The target was a bacterial aspartyl/asparaginyl/proline hydroxylase domain-containing protein.

Target sequence: MFLDPKIFPFTAQLEDNWSKIRDEFLALPDNAFDPWVQQQMHGQGWDVYGLFALGEEIAPACEKCPETAKLLKQIKGVSLAGFSRLAPGTHIEAHVGWAKSVYRLHLGLVVPPDCSLRVGEDTRDWEEGKCLIFDDTVEHEAWNHSDRTRGTLLLDFLRPGVKDFNSDIVPEQVLQYIKQLQSVTL

Starting minibinder sequence: SREEERQRYEAPIQALIFILKDEMQQLGLDNHEEVIKELEKIDAIEAMIIMIEIILELKERLRQ

Modelled complex:
Amino acid sequence: MFLDPKIFPFTAQLEDNWSKIRDEFLALPDNAFDPWVQQQMHGQGWDVYGLFALGEEIAPACEKCPETAKLLKQIKGVSLAGFSRLAPGTHIEAHVGWAKSVYRLHLGLVVPPDCSLRVGEDTRDWEEGKCLIFDDTVEHEAWNHSDRTRGTLLLDFLRPGVKDFNSDIVPEQVLQYIKQLQSVTL
Amino acid sequence: SREEERQRYEAPIQALIFILKDEMQQLGLDNHEEVIKELEKIDAIEAMIIMIEIILELKERLRQ
């Protein structure tokens, strides 16, 4: 299902500053982007540029995107954030996410016509400067049926009432390794 | 199932890939795509553990 962005106060900050975010996105070279994982399930044509991972900024990327990084730092519980591109004609096949502890957000940055996201029975178009937020545990699919690349800021953030990253987001067998990873930042 | 685990942990795998790419590039290593392709061949939990072990080793090299 789609959620009303106004439930989350940080969305106003993202939308008010969307053009600064877009300028930083557009300044990145094409070779900075890598295919999203699980291409066999999603097909080709989806690539990403990472800014935040597991609650921490990716420092070199954030230095290249200072206005975007500043806005992301204000959001508690960002498990993943980056720029997301769908190449012309890309269709991300219907699938179901598993993490009930996060919501997924897209902020439209460069949105050609005929770029849409279906979540369950509801279909919405991305719009430049507007947030779409959805529960990705509901069956969803996405497409870019245009002849231009669609760009968004993508982020996963903790749902209200969730205190920290947990076994719903990261497997229990990996949690102690994540803690070890976080402790080496001194 | 194996496919369900890969689908289930897709997002944290991608987050670790972001970190891995960054650490490799800081050391002048340009083969992250090759490493990622090999990790796609194994179980999701094993792949995440291996990525973290590599990241920890790369962070140690960067501190020197």

All structures, and all verdicts on whether an edit helped, hurt or left binding alone, were computed rather than measured.

In round 1, the binder edits E53A+K59Y were predicted to be strongly deleterious. In the binder's third helix, K59 had rested against target L181, while E53 had only grazed target Y177. The variant could not be placed reliably on the target, so there were no new contacts to explain the loss or to divide it between the edits. The starting design remained the parent, the running best on which the next edits were made.

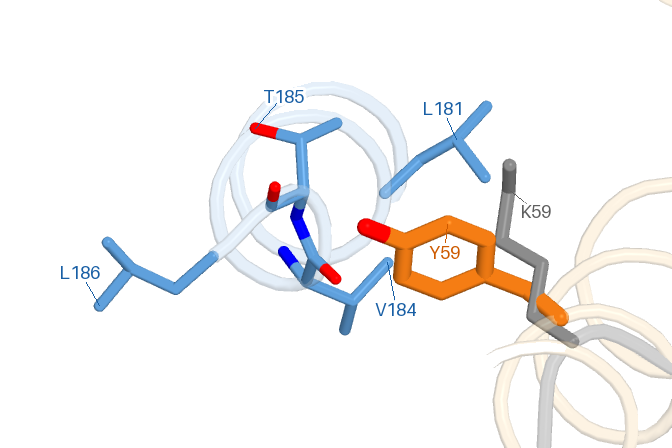
K59Y, overlaid on the parent's pose near target L181 and V184, with the old side chain in gray, the new one in orange and target residues in blue. Each close-up shows one of several predicted models, with close polar atoms joined by dashes; the discussion ignores those that don't recur across predictions.

Round 2 tried I45Q, which was predicted to be neutral. The isoleucine had lain against target P171 and Q173, and the glutamine kept the contact with P171. Elsewhere, binder Y9 and F18 picked up contacts with target V170 and I58, respectively, while binder I55 lost target L181. Position 45 apparently did not require a strictly hydrophobic side chain, perhaps because glutamine's methylene groups can also cover a proline ring. The edit was not kept.

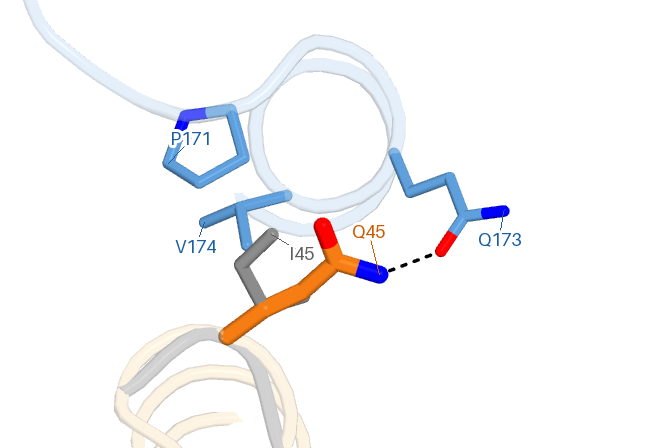
I45Q beside target P171, Q173 and V174.

E10A+E40G, in round 3, was predicted to improve binding. Binder E10, in the first helix, had pressed against target W36 and H42 and hydrogen-bonded to both, whereas the alanine sat against target Q38. In the second helix, E40 had only brushed target V37 and Q38, and the glycine made no lasting contact.

Giving up hydrogen bonds can pay, because burying a carboxylate means stripping away its water, which may cost more than the bonds return. That was a plausible reading here, although neither edit was tested alone. Both were carried into the new parent.

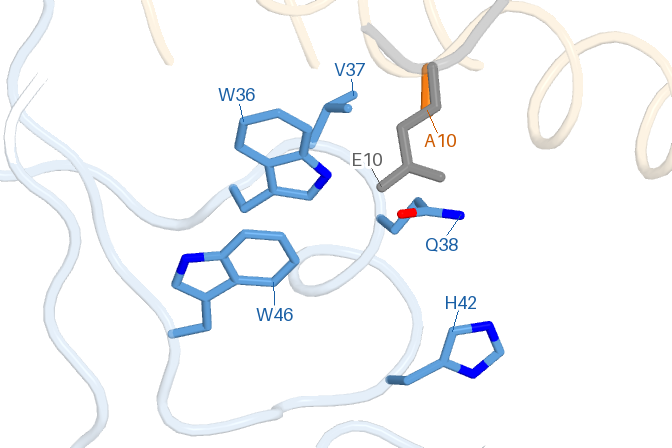
E10A with target W36, Q38 and H42.

Round 4 introduced L56K+K59L, and the pair was predicted to be harmless but no help. Binder L56 had touched target Q180, L181 and V184; the lysine retained L181 and hydrogen-bonded to Q180. At binder position 59, leucine kept target V184 but let go of L181. Since lysine has a long hydrocarbon stem, it may have stood in for leucine at this end of the third helix. The parent was unchanged.

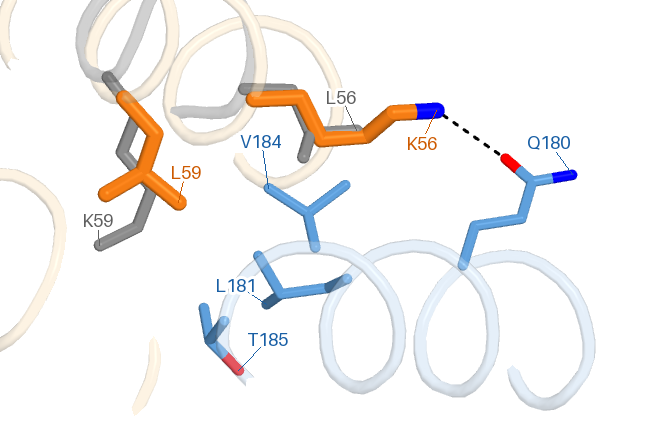
L56K+K59L facing target Q180, L181 and V184.

In round 5, A15G+H32W ranked worse than the parent. The methyl group of binder A15 had nestled against target A53 and L54, while glycine made only glancing contact with target A53 and L80. In the second helix, H32 had hydrogen-bonded to target D34, and tryptophan merely leaned on it. Binder K21 also lost its hydrogen bond to the backbone of target A32. Poorer filling, glycine's low helix propensity and the missing polar bonds could each have contributed. Neither edit was retained.

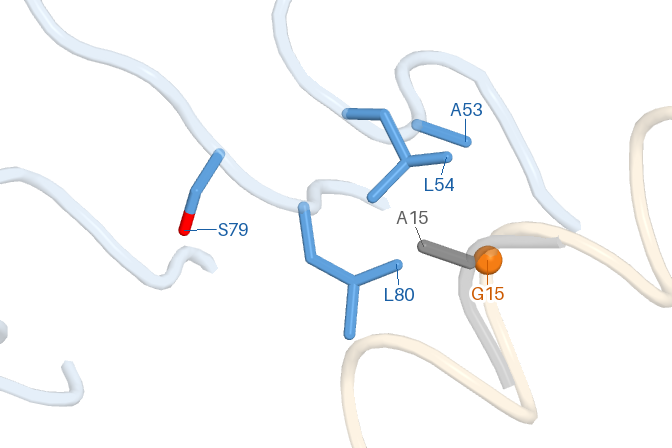
A15G among target A53, L54, S79 and L80.

The edits of round 6, I17T+I45Y, gave a poorer predicted binder. Binder I17 had made a hydrophobic contact with target V37, which the shorter, more polar threonine scarcely reached. The tyrosine at position 45 stayed on target P171 and added a hydrogen bond to Q173, but farther along that helix, binder I52 lost target I178 and binder L56 lost target V184. The new bond seemingly did not make up for the thinner nonpolar contact, and the parent stood.

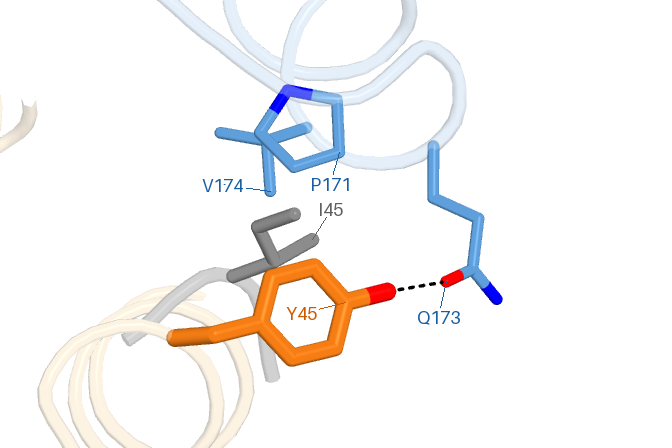
I45Y next to target P171, Q173 and V174.

Round 7 combined A10S+I17K and was predicted to impair binding severely. Where binder A10 had sat against target Q38, serine only skimmed target W36, V37 and Q38. Lysine at position 17 exchanged the contact with target V37 for a hydrogen bond to the backbone of target P35. Together with round 6, this suggested that V37 was best covered by a hydrophobic side chain, though both replacements of I17 came with a second edit. The variant was set aside.

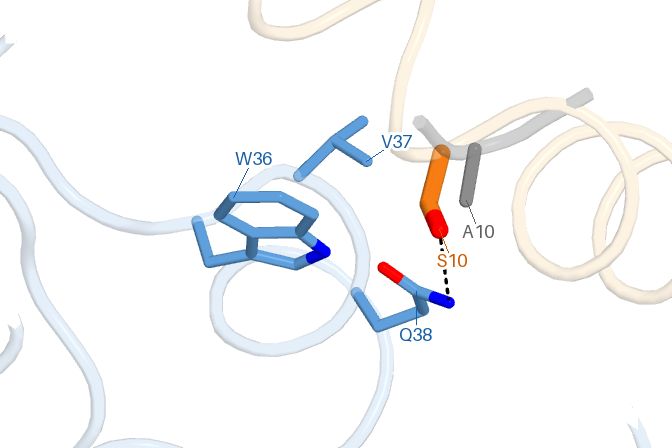
A10S alongside target W36, V37 and Q38.

With F18I+K59H, round 8 ranked far worse. The ring of binder F18, in the first helix, had spread across target V48, Y49, G50, A53 and L80. Isoleucine reached target G50, A53 and I58 but left the rest of that patch. Histidine at position 59 touched target V184 and T185 in place of L181 and V184. A glycine such as G50 leaves room for a broad, flat ring, so a smaller branched side chain probably fitted poorly, but K59H may have shared the blame. Both edits were dropped.

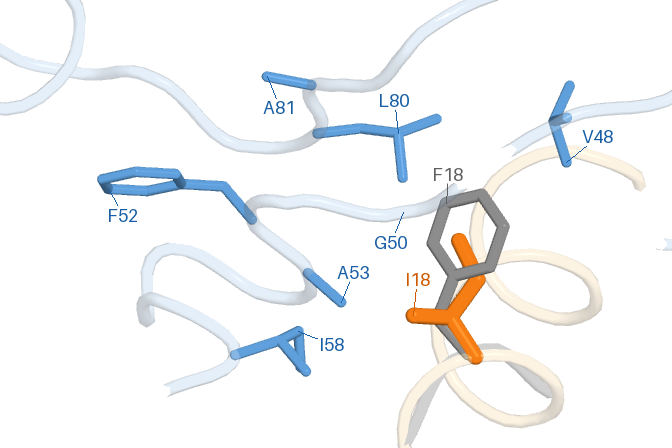
F18I with target V48, G50, A53, I58 and L80.

In round 9, F18D+E53I was predicted to be very harmful. No dependable bound arrangement emerged, so only the old contacts could guide an explanation. Aspartate put a short, charged group where binder F18 had met a largely nonpolar surface, which would be expected to be costly. Binder E53 had hardly engaged target Y177, yet both variants that replaced it lacked a reliable pose, so a role for it could not be excluded. The parent was kept.

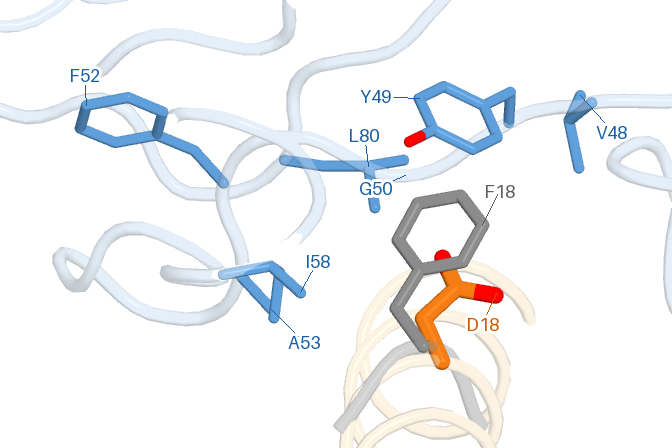
F18D, overlaid on the parent's pose, near target V48, Y49, G50, A53 and L80.

Round 10 made the single edit L16K, which was predicted to be strongly deleterious. This first-helix leucine had rested on target L54, and the lysine variant had no trustworthy placement on the target. Here the loss belonged to one edit. A likely reason was a charge buried in hydrophobic surroundings, either at the interface or between the binder's own helices. The same substitution had been tolerated within a pair at position 56, a reminder that the setting matters as much as the side chain. L16 stayed.

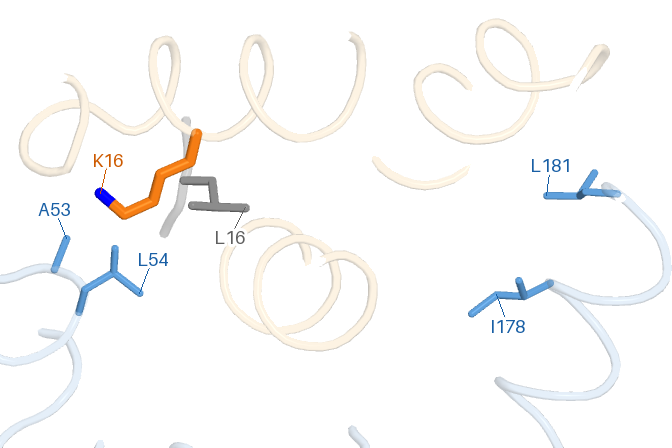
L16K near target A53, L54, I178 and L181.

A15I+M48S, in round 11, produced a much poorer predicted binder. Isoleucine at position 15 kept target L54 and reached target S79 and L80 but lost A53. Around it, binder L16, F18 and D22 parted from target L54, Y49 and P60, respectively, as though the added bulk had pried the helix away. In the third helix, M48 had covered target P171 and V174, whereas serine only just reached V174.

Neither edit was adopted. With round 5, this pointed to alanine as a good size for position 15, although the loss of the methionine could also have explained the drop.

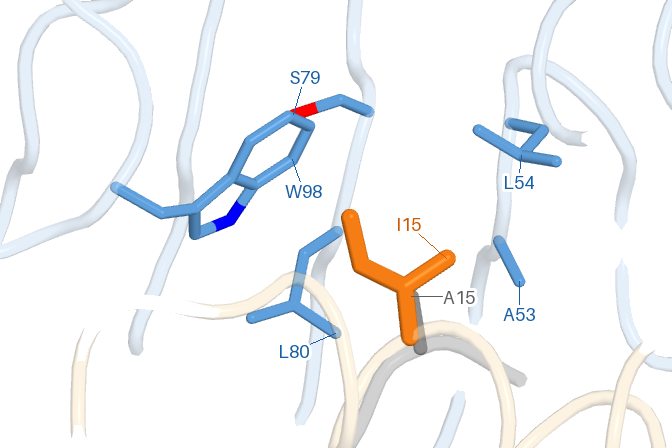
A15I among target A53, L54, S79 and L80.

Round 12 tested R8L+I45H, a pair predicted to impair binding. Leucine at binder position 8 lay against target W98, as arginine had. Histidine at position 45 only brushed target P171 and V174, where isoleucine had sat on P171 and Q173. Since glutamine had kept P171 and been tolerated, loosening that contact may have mattered. Alternatively, arginine's positive charge may have suited the tryptophan ring in a way leucine could not. The parent carried on.

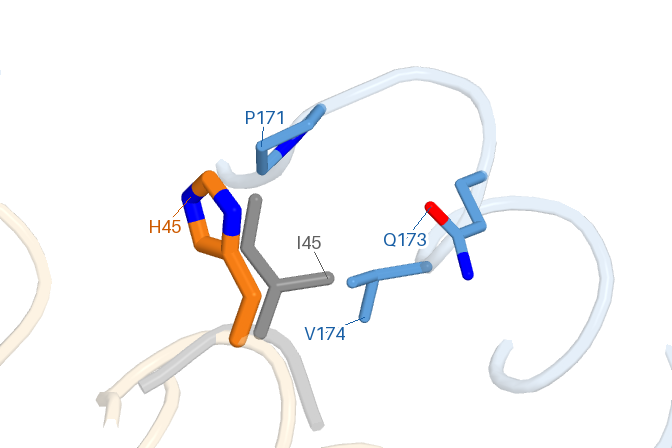
I45H beside target P171, Q173 and V174.

In round 13, E33R alone was predicted to be beneficial. Binder E33, in the second helix, had held its negative charge close to that of target D34. Arginine formed a salt bridge with D34 and hydrogen-bonded to the backbone of target N31 and F33. Turning a repulsion into an attraction was the natural explanation. The gain came even though binder L16 lost touch with target L54 in this model, hinting that the harm of L16K had involved more than losing that contact. E33R joined the parent.

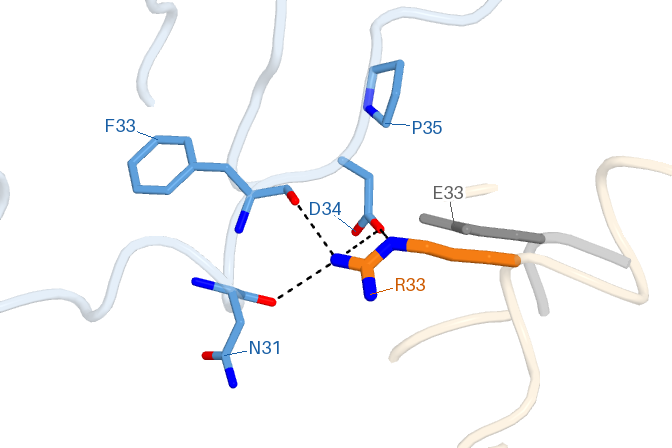
E33R with target N31, F33 and D34.

Round 14 brought A11K+D22S, which ranked better than this new parent. Binder A11 had made no consistent contact, but lysine extended to target A99 and D156 and formed salt bridges with target D136 and D156, despite lying near the positive charge of target R104. Binder D22 had rested on target I58 and P60, which serine only grazed. Binder E3 also gained a hydrogen bond to target Q40, and binder Q7 a contact with target Q38.

The salt bridges were the most visible explanation, but taking a carboxylate away from nonpolar neighbors might have helped too. The edits went forward together.

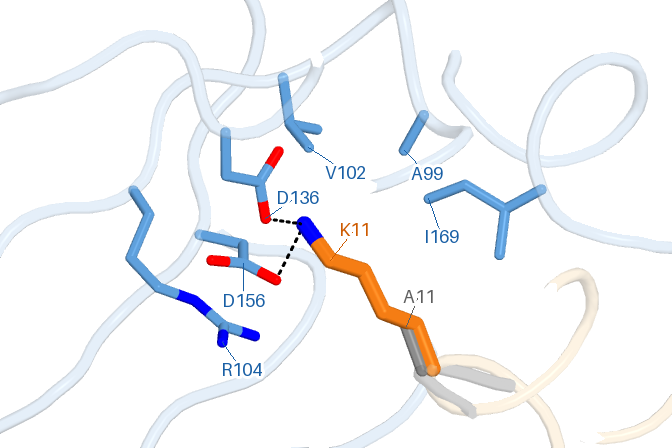
A11K among target A99, R104, D136 and D156.

For I13Y+Q14F, in round 15, the predicted effect was harmful. Tyrosine at binder position 13 kept the contact with target V37. Binder Q14 had lain against target W36 and V37 and hydrogen-bonded to the V37 backbone. Phenylalanine spread farther, onto target D34, P35 and V48, but could not make that bond. Binder Q7 also lost its hold on target Q38, and binder I17 came off V37. Broader contact apparently did not replace well-placed polar bonds, and the pair was discarded.

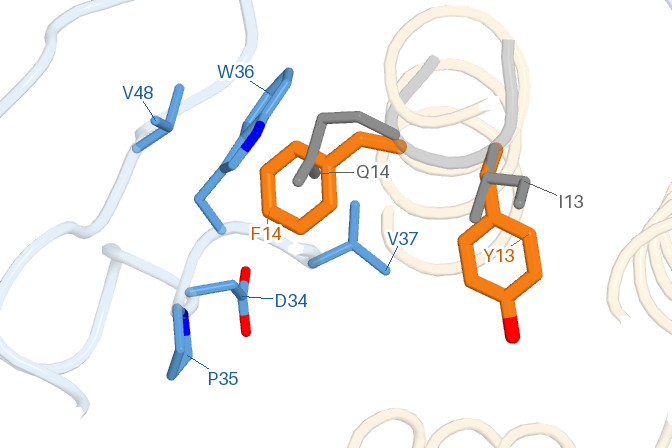
I13Y+Q14F facing target D34, P35, W36, V37 and V48.

Y9F, in round 16, was predicted to be neutral. Both rings rested on target P171, which suggested that the ring made the contact and the hydroxyl was dispensable. The hydrogen bond from binder E3 to target Q40 disappeared at no evident cost. The edit was not taken up.

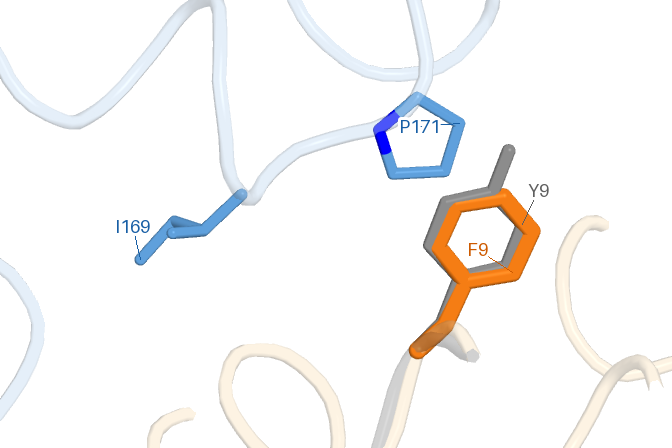
Y9F next to target I169 and P171.

The best design overall was therefore the parent from round 14, carrying E10A+A11K+D22S+E33R+E40G. It ranked far better than the start, and its interface was predicted with confidence.

Final sequence: SREEERQRYAKPIQALIFILKSEMQQLGLDNHREVIKELGKIDAIEAMIIMIEIILELKERLRQ

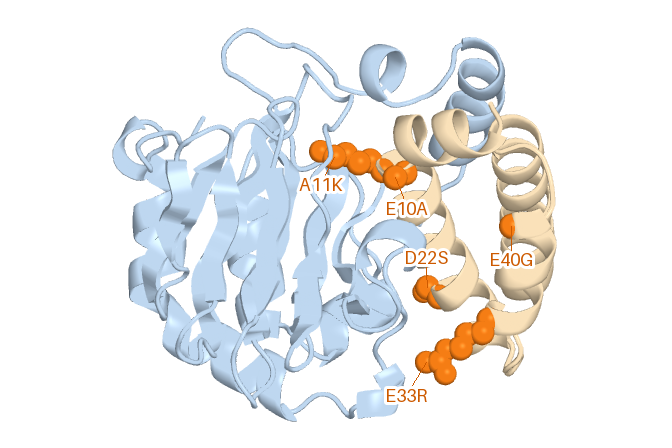
The whole final complex, with the target in pale blue, the binder in pale orange and the side chains that differ from the start as orange spheres.

Taken together, the predictions favored a hydrophobic center on the binder's first helix: an aromatic F18 over target V48, G50 and L80, a small A15 against target A53 and L54, and aliphatic L16 and I17 toward target L54 and V37. The third helix extended this surface, with M48 on target P171 and V174, and I49, I52, I55 and L56 along the target stretch from Y177 to V184. There was some latitude for phenylalanine at binder position 9, glutamine at 45, and a swap of leucine and lysine between 56 and 59.

Around that center, the predictions favored matched polar groups: binder R33, K21 and H32 around target D34, binder K11 toward target D136 and D156, and binder Q14 on the backbone of target V37. Small, uncharged residues at binder positions 10, 22 and 40 accompanied gains. The predictions argued against lysine at 16, polar residues at 17, loss of the ring at 18, shrinking or enlarging 15, serine at 48, aromatic rings at 13 and 14 together or at 45, and an acid at 33 facing target D34. Of these preferences, those at 16 and 33 rested on single edits and were the firmest, while the others were inferred from pairs.